# A minibinder for a putative Burkholderiales antitoxin

The target was a putative antitoxin component of a toxin-antitoxin system from Burkholderiales, possibly a single domain of the protein. Its site lay toward the C-terminus, where helices and adjoining loops presented aromatic, aliphatic and charged side chains.

Target sequence: MHPGAAATPDQDFAAREIILLQHSGELLGAGKVFKRVPKSRMEVHSAILDGAFPYGALLTLLSGITLLNETDLTNALGISARTLRRQREAHKKAMPADLASKTWLFAETLTKATEVFGSREKAEEWMNRHAMGLDGRRPIEMLQTAQGTEIVTDFLTRLEYDVYS

Starting binder sequence: SEYEEARELLRAKVALLRGMPEAYRVDGDTFTLSMRYRGERHTATIDVDEYMAMSPAERAAELDAFMELLKYILASGVN

Backbone model:
């Protein structure tokens, strides 16, 4: 038996999803702010509904971001700056489901961009830059809707495939 | 042949930029990428004859630099 044989396409997808969620959870403070990183999108869905992700996870994500301004970030997450300031005192309170979902999607998108561009700094720079492949829009602007987020993540997947395959 | 494989690989990758003619130049078997970033021009050039004369490690490094620039051009455009 030859260890390290190439995985099947289904095994590759599952392994990539686990790694994506692991790295995304790290951005949200997994192991410190909440204990367990979900291993599938189904588990993320269930954990959100169970209130497993406190505002501290969002605050951890934001504290690690250095090149994206607050207006763009609050627009992408669907939270007002006033609400965000209030919740800094209540970091253990569970996020409502819609905010937790957007927070996870943002973390996943940033993780994917980090993987594609090789660093968090380069990923943040790209998210703030106008892109011809996104109709001249900045990726961070696209994250205001689920449809825009899908466009951005599909773009990153296609870019990686086109360059490195 | 290895020469032809390298040439066809580079042709295929540059073809991804067909909508951005200012981002690349093909002159015979010499392939150049160019991008302006923060006021500086970044370029990567591979000439297939020179590339095939390199060691395998040198070829890998040259190709990595070329593909890295290609990635940034595709991600942002030439603006």
């Amino acid at each position: 038996m030859h260890p390290g044989a190439a995985a099947t396409p289904d095994q590759d997808f599952a392994a990539r999803e686990i790694i994506l969620l692991q790295h995304s959870g790290e951005l949200l403070g997994a192991g410190k702010v909440f204990k367990r990183v979900p291993k599938s999108r189904m588990e993320v869905h269930s954990a959100i509904l169970d209130g497993a992700f406190p505002y501290g996870a969002l605050l951890t994500l934001l504290s690690g971001i250095t090149l994206l301004n607050e207006t763009d970030l609050t627009n992408a997450l669907g939270i007002s700056a006033r609400t965000l300031r209030r919740q800094r005192e209540a970091h253990k309170k569970a996020m409502p489901a819609d905010l937790a979902s957007k927070t996870w999607l943002f973390a996943e998108t940033l993780t994917k961009a980090t993987e594609v561009f090789g660093s968090r700094e380069k990923a943040e720079e790209w998210m703030n830059r106008h892109a011809m492949g996104l109709d001249g829009r900045r990726p961070i602007e696209m994250l205001q809707t689920a449809q825009g987020t899908e466009i951005v993540t599909d773009f990153l997947t296609r870019l990686e495939y086109d360059v490195y395959s | 042949s290895e020469y032809e494989e390298a040439r066809e690989l580079l042709r295929a990758k540059v073809a991804l930029l067909r909508g951005m003619p200012e981002a690349y130049r093909v002159d015979g078997d010499t392939f150049t990428l160019s991008m302006r970033y923060r006021g500086e021009r970044h370029t990567a050039t591979i000439d297939v004859d020179e590339y095939m004369a390199m060691s395998p490690a040198e070829r890998a490094a040259e190709l990595d630099a070329f593909m890295e620039l290609l990635k940034y051009i595709l991600a942002s455009g030439v603006n």

The binder had 79 residues, so every residue numbered above 100 here belongs to the target. Its third helix supplied much of the starting interface, helped by the first helix, a strand and loops. All structures and binding outcomes were computed, not measured. Each step applied mutations to the baseline, the best design up to that point.

## Step 1: p.Tyr37Leu + p.Tyr72Arg + p.Ser76Gly

Tyr37, on the binder's second strand, hydrogen-bonded to target Glu125 and Arg129. In the third helix, Tyr72 lay against Phe117 and bonded to its backbone, while Ser76 bonded to Arg129 and the Met132 backbone. Under these mutations, predicted affinity fell sharply.

No reliable pose emerged. Losing two aromatic rings and three hydroxyls probably stripped away several contacts at once, and glycine may have weakened the helix.

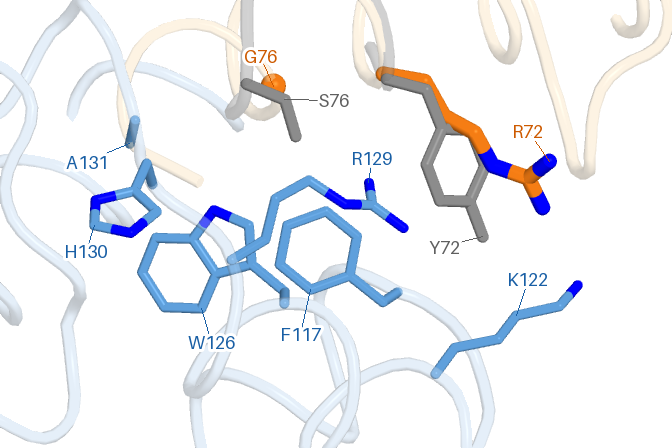
Mutations p.Ser76Gly and p.Tyr72Arg, overlaid on the baseline pose near Phe117, Lys122, Trp126 and Arg129, with old side chains gray, new ones orange and target residues blue. Here and below, any dashes link polar atoms that lie close in one sampled model; the text goes by what most predictions agree on, which may be fewer bonds.

## Step 2: p.Glu68Leu

Glu68, in the third helix, only grazed target Tyr164. When leucine replaced it, modelled binding dropped steeply.

The binder could not be placed with confidence. So slight a contact did not explain the loss, although the acid may have helped through longer-range electrostatics.

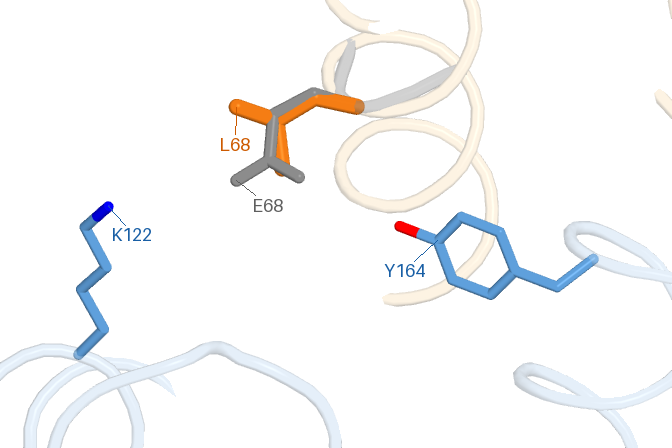
Mutation p.Glu68Leu, overlaid on the baseline pose near target Lys122 and Tyr164.

## Step 3: p.Leu16Arg + p.Lys71Glu + p.Leu74Ile

Leu16, in the first helix, rested on target Asp162. In the third, Leu74 touched Leu159, and Lys71 stretched across Leu159, Val163 and Tyr164, hydrogen-bonding to Tyr164 and the Val116 backbone. Carrying these mutations, the complex appeared far less stable than the baseline.

Its pose was uncertain. Glutamate could not donate the lysine's hydrogen bonds and may have been repelled by nearby target acids, but either accompanying mutation could have contributed.

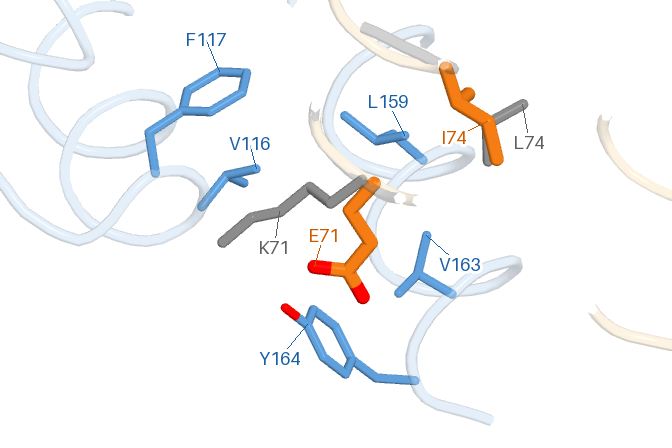
Mutations p.Lys71Glu and p.Leu74Ile, overlaid on the baseline pose near target Val116, Leu159, Val163 and Tyr164.

## Step 4: p.Ser76Phe

Ser76, near the end of the third helix, made polar contacts with target Arg129 and Met132. With phenylalanine in place, the binder outperformed the baseline in prediction, and the mutation was kept.

The ring packed against Phe117, Glu125, Trp126 and Arg129, probably filling space that serine had left open. Binder Arg38 gained a salt bridge to Glu121, Tyr72 bonded to Lys122, and Tyr37 shifted its packing from Arg129 to Glu125.

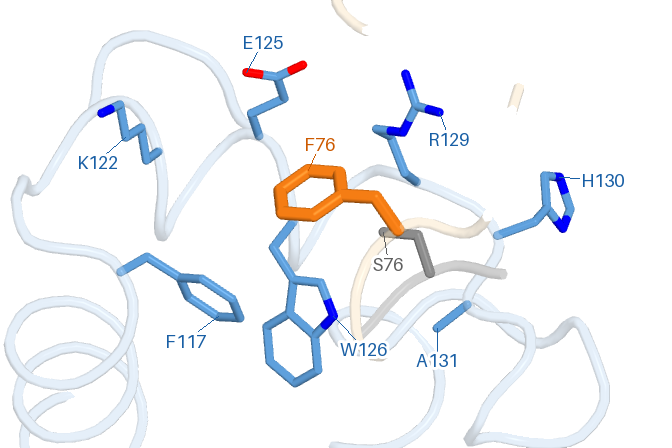
Mutation p.Ser76Phe beside target Phe117, Glu125, Trp126 and Arg129.

## Step 5: p.Met20Phe + p.Leu70Glu

Met20, in a binder loop, contacted target Met132, and Leu70, in the third helix, sat against Val163. Under this pair, computed affinity declined greatly.

Phe20 still met Met132, but Glu70 hardly reached Val163. Trading hydrophobic packing for a charge was the likelier cause, though neither mutation was tested alone.

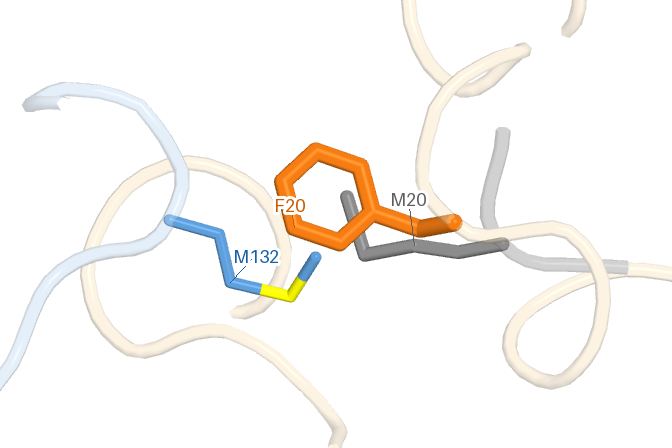
Mutation p.Met20Phe beside target Met132.

## Step 6: p.Met67Asn + p.Tyr72Phe

In the third helix, Met67 lay on target Val163 and Tyr164, while Tyr72 packed against Phe117 and Lys122 and hydrogen-bonded to both. When both were replaced, predicted binding rose, giving a new baseline.

Asn67 and Phe72 retained those packing partners, without the tyrosine's hydrogen bonds. Binder Phe76 and Asn79 gained backbone-mediated bonds to Arg129, while Lys13 lost its bonds to the Asp162 and Ser165 backbones. The hydroxyl at position 72 thus seemed dispensable, but the gain could not be assigned to either mutation.

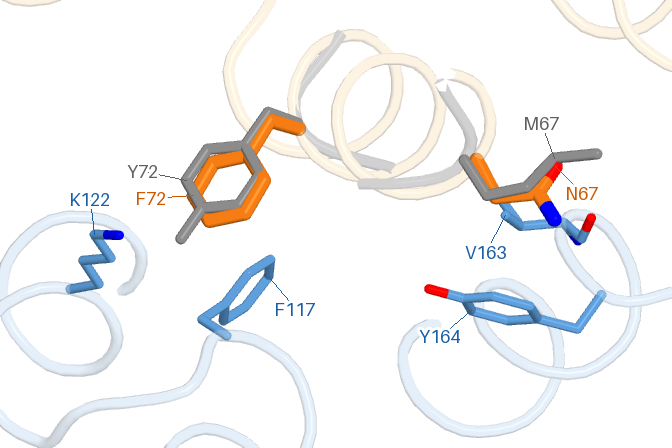
Mutations p.Tyr72Phe and p.Met67Asn beside target Phe117, Lys122, Val163 and Tyr164.

## Step 7: p.Thr45Ser + p.Glu62Ser

Thr45, on the third strand, and Glu62, in the third helix, had no lasting contact with the target. Carrying both serines, the modelled complex appeared about as stable as the baseline, which was retained.

Neither serine engaged the target, consistent with tolerant positions outside the interface.

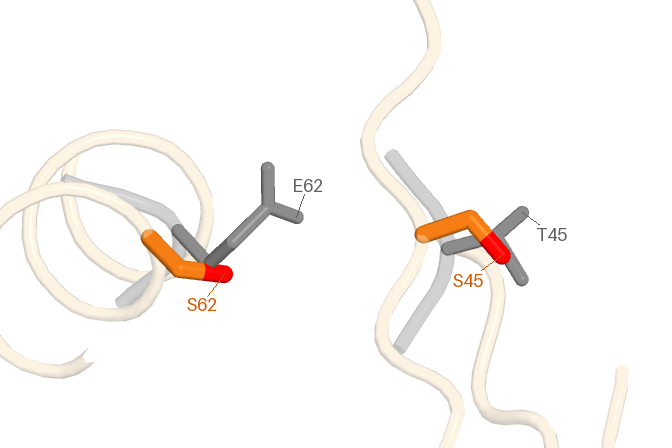
Mutations p.Thr45Ser and p.Glu62Ser, with no target residue close enough to draw.

## Step 8: p.Thr45Ser + p.Leu63Met

Like Thr45, Leu63 in the third helix made no persistent target contact. With these mutations in place, the binder roughly matched the baseline in prediction, and neither was kept.

Both new side chains stayed clear of the target and largely preserved the chemistry of the old ones.

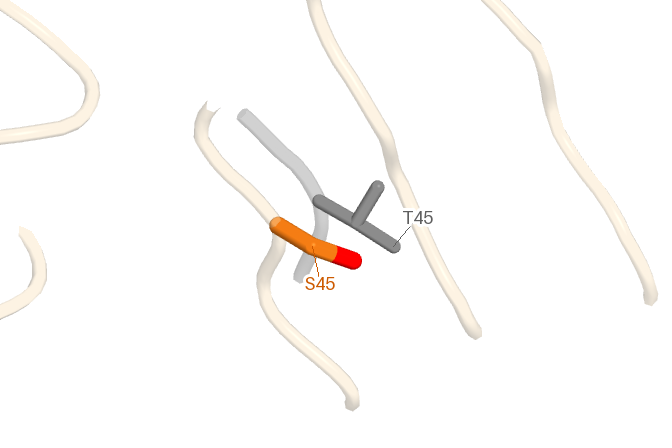
Mutation p.Thr45Ser, with no target residue close enough to draw.

## Step 9: p.Leu63Met

Leu63, which lay outside the interface, was then changed alone. Under this mutation, expected affinity scarcely moved, and the baseline stood.

Methionine found no target partner, and the result suggested that the previous pair had concealed no opposing effects.

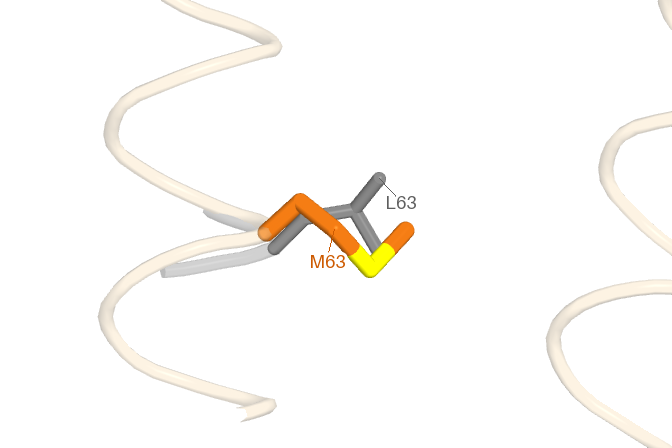
Mutation p.Leu63Met, with no target residue close enough to draw.

## Step 10: p.Phe72Val

Phe72 spanned target Phe117 and Lys122 from the third helix. When valine took its place, predicted binding went down.

Val72 reached Lys122 but not Phe117, and binder Asn79 lost its bond to Arg129. New packing by Leu16 on Val163, and by Ala75 on Trp126 and Phe155, did not compensate. The lost aromatic contact probably mattered, as may valine's poor helix propensity.

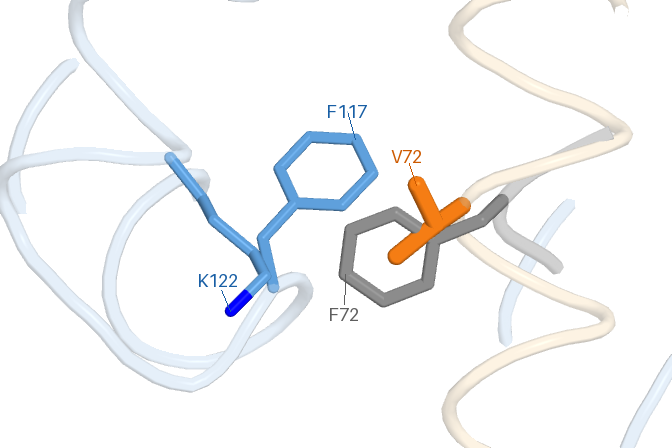
Mutation p.Phe72Val beside target Phe117 and Lys122.

## Step 11: p.Lys13Glu + p.Phe72Gln

Lys13, in the first helix, bonded to the backbone of target Val163, and Phe72 covered Phe117 and Lys122. Carrying these mutations, the complex was predicted to be much less stable than the baseline.

No dependable pose was found. Glutamate plausibly clashed in charge with Asp162 and the target's C-terminus, while glutamine removed the ring at position 72; their shares could not be separated.

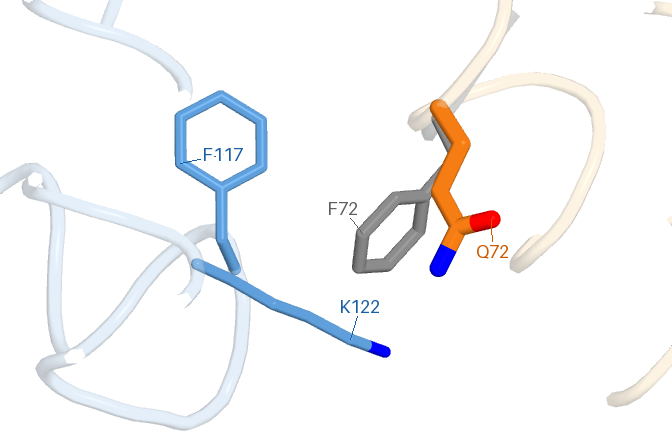
Mutation p.Phe72Gln beside target Phe117 and Lys122.

## Step 12: p.Glu68Arg + p.Phe76Tyr

Glu68 brushed target Tyr164, whereas Phe76 nestled among Phe117, Glu125, Trp126 and Arg129. With both mutations in place, the binder fell far short of the baseline in prediction.

The pose was again unresolved. The added hydroxyl may have fitted poorly, but replacing Glu68 had already proved costly in step 2, so tyrosine could not be singled out.

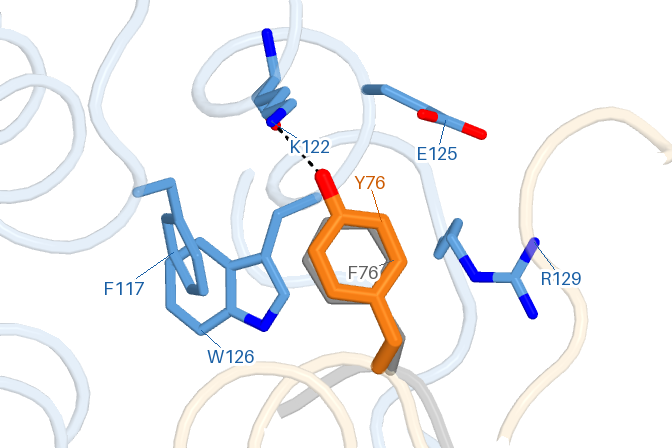
Mutation p.Phe76Tyr beside target Phe117, Glu125, Trp126 and Arg129.

## Step 13: p.Ser34Thr + p.Thr43Ile + p.Val78Pro

Ser34 and Thr43, on the second and third strands, and Val78, in the terminal loop, all lacked stable target contacts. Under these mutations, computed affinity increased, and all three were carried forward.

Only Pro78 approached the target, lightly touching Met132, so contacts offered little explanation. Threonine and isoleucine suit strands, and proline stiffens loops, so the binder may have been better preorganized.

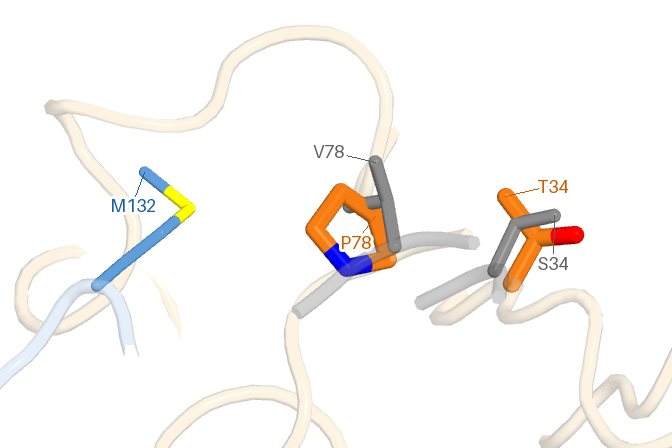
Mutations p.Val78Pro and p.Ser34Thr, shown with target Met132.

## Step 14: p.Leu9Tyr

Leu9, in the first helix, just skimmed target Ser165. When it became tyrosine, modelled binding stayed about level, and the baseline remained.

Tyr9 touched Val163 and Ser165 only lightly, and binder Lys13 regained its bonds to the Asp162 and Ser165 backbones. These peripheral contacts apparently added little.

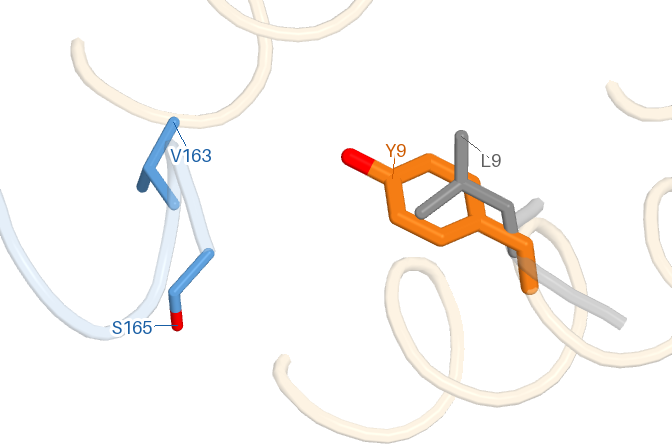
Mutation p.Leu9Tyr beside target Val163 and Ser165.

## Step 15: p.Leu74Phe + p.Ala75Leu

In the third helix, Leu74 rested on target Leu159, while Ala75 touched Phe117 and made a backbone hydrogen bond to Trp126. Carrying these mutations, the computed complex appeared far less stable than the baseline.

Phe74 added Phe155 as a partner, and Leu75 packed against Phe117, Trp126, Phe155 and Leu159. However, binder Lys71 lost a salt bridge to Glu160, and Asn79 its bond to Arg129. The combined bulk probably kept the helix from seating properly.

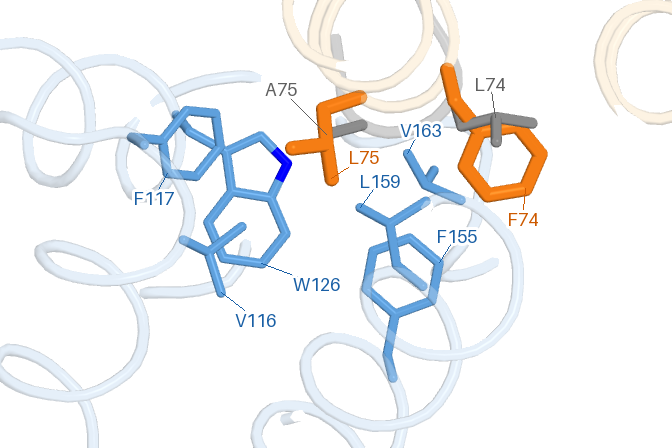
Mutations p.Ala75Leu and p.Leu74Phe beside target Phe117, Trp126, Phe155 and Leu159.

## The resulting design

The best design came from step 13 and carried p.Ser34Thr + p.Thr43Ile + p.Met67Asn + p.Tyr72Phe + p.Ser76Phe + p.Val78Pro. It was predicted to bind far better than the starting binder, with a confidently modelled interface.

Final binder sequence: SEYEEARELLRAKVALLRGMPEAYRVDGDTFTLTMRYRGERHIATIDVDEYMAMSPAERAAELDAFNELLKFILAFGPN

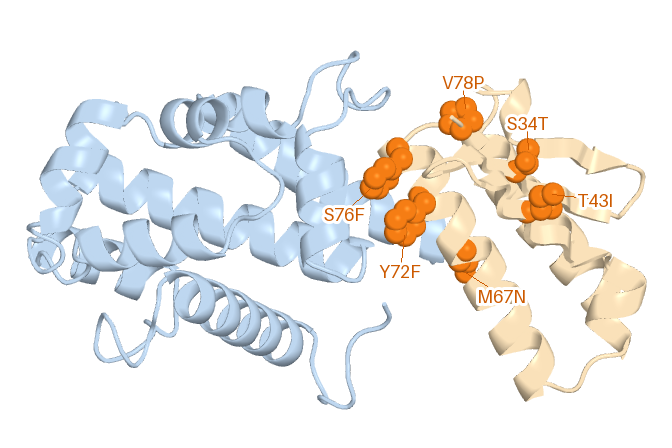
The final complex, with the target pale blue, the binder pale orange and side chains differing from the start as orange spheres.

## What the target wants from a binder

The predictions favored a third helix with phenylalanines at binder positions 72 and 76, both against target Phe117, the latter also reaching Trp126 and Arg129. The best design kept a small Ala75, Leu70 and Leu74 on target Val163 and Leu159, and Asn67 against Val163 and Tyr164. Its Lys71 combined packing with bonds to Glu160 and the Val116 backbone. Around this core, binder Tyr37 and Arg38 engaged target Glu125 and Glu121, Lys13 met the Val163 backbone, and Leu16 and Met20 covered Asp162 and Met132.

The predictions disfavored shrinking Phe72 to valine and replacing Glu68, despite its slight contact. On evidence from combined mutations only, they also argued against acids at binder positions 13, 70 and 71, and against enlarging positions 74 and 75 together.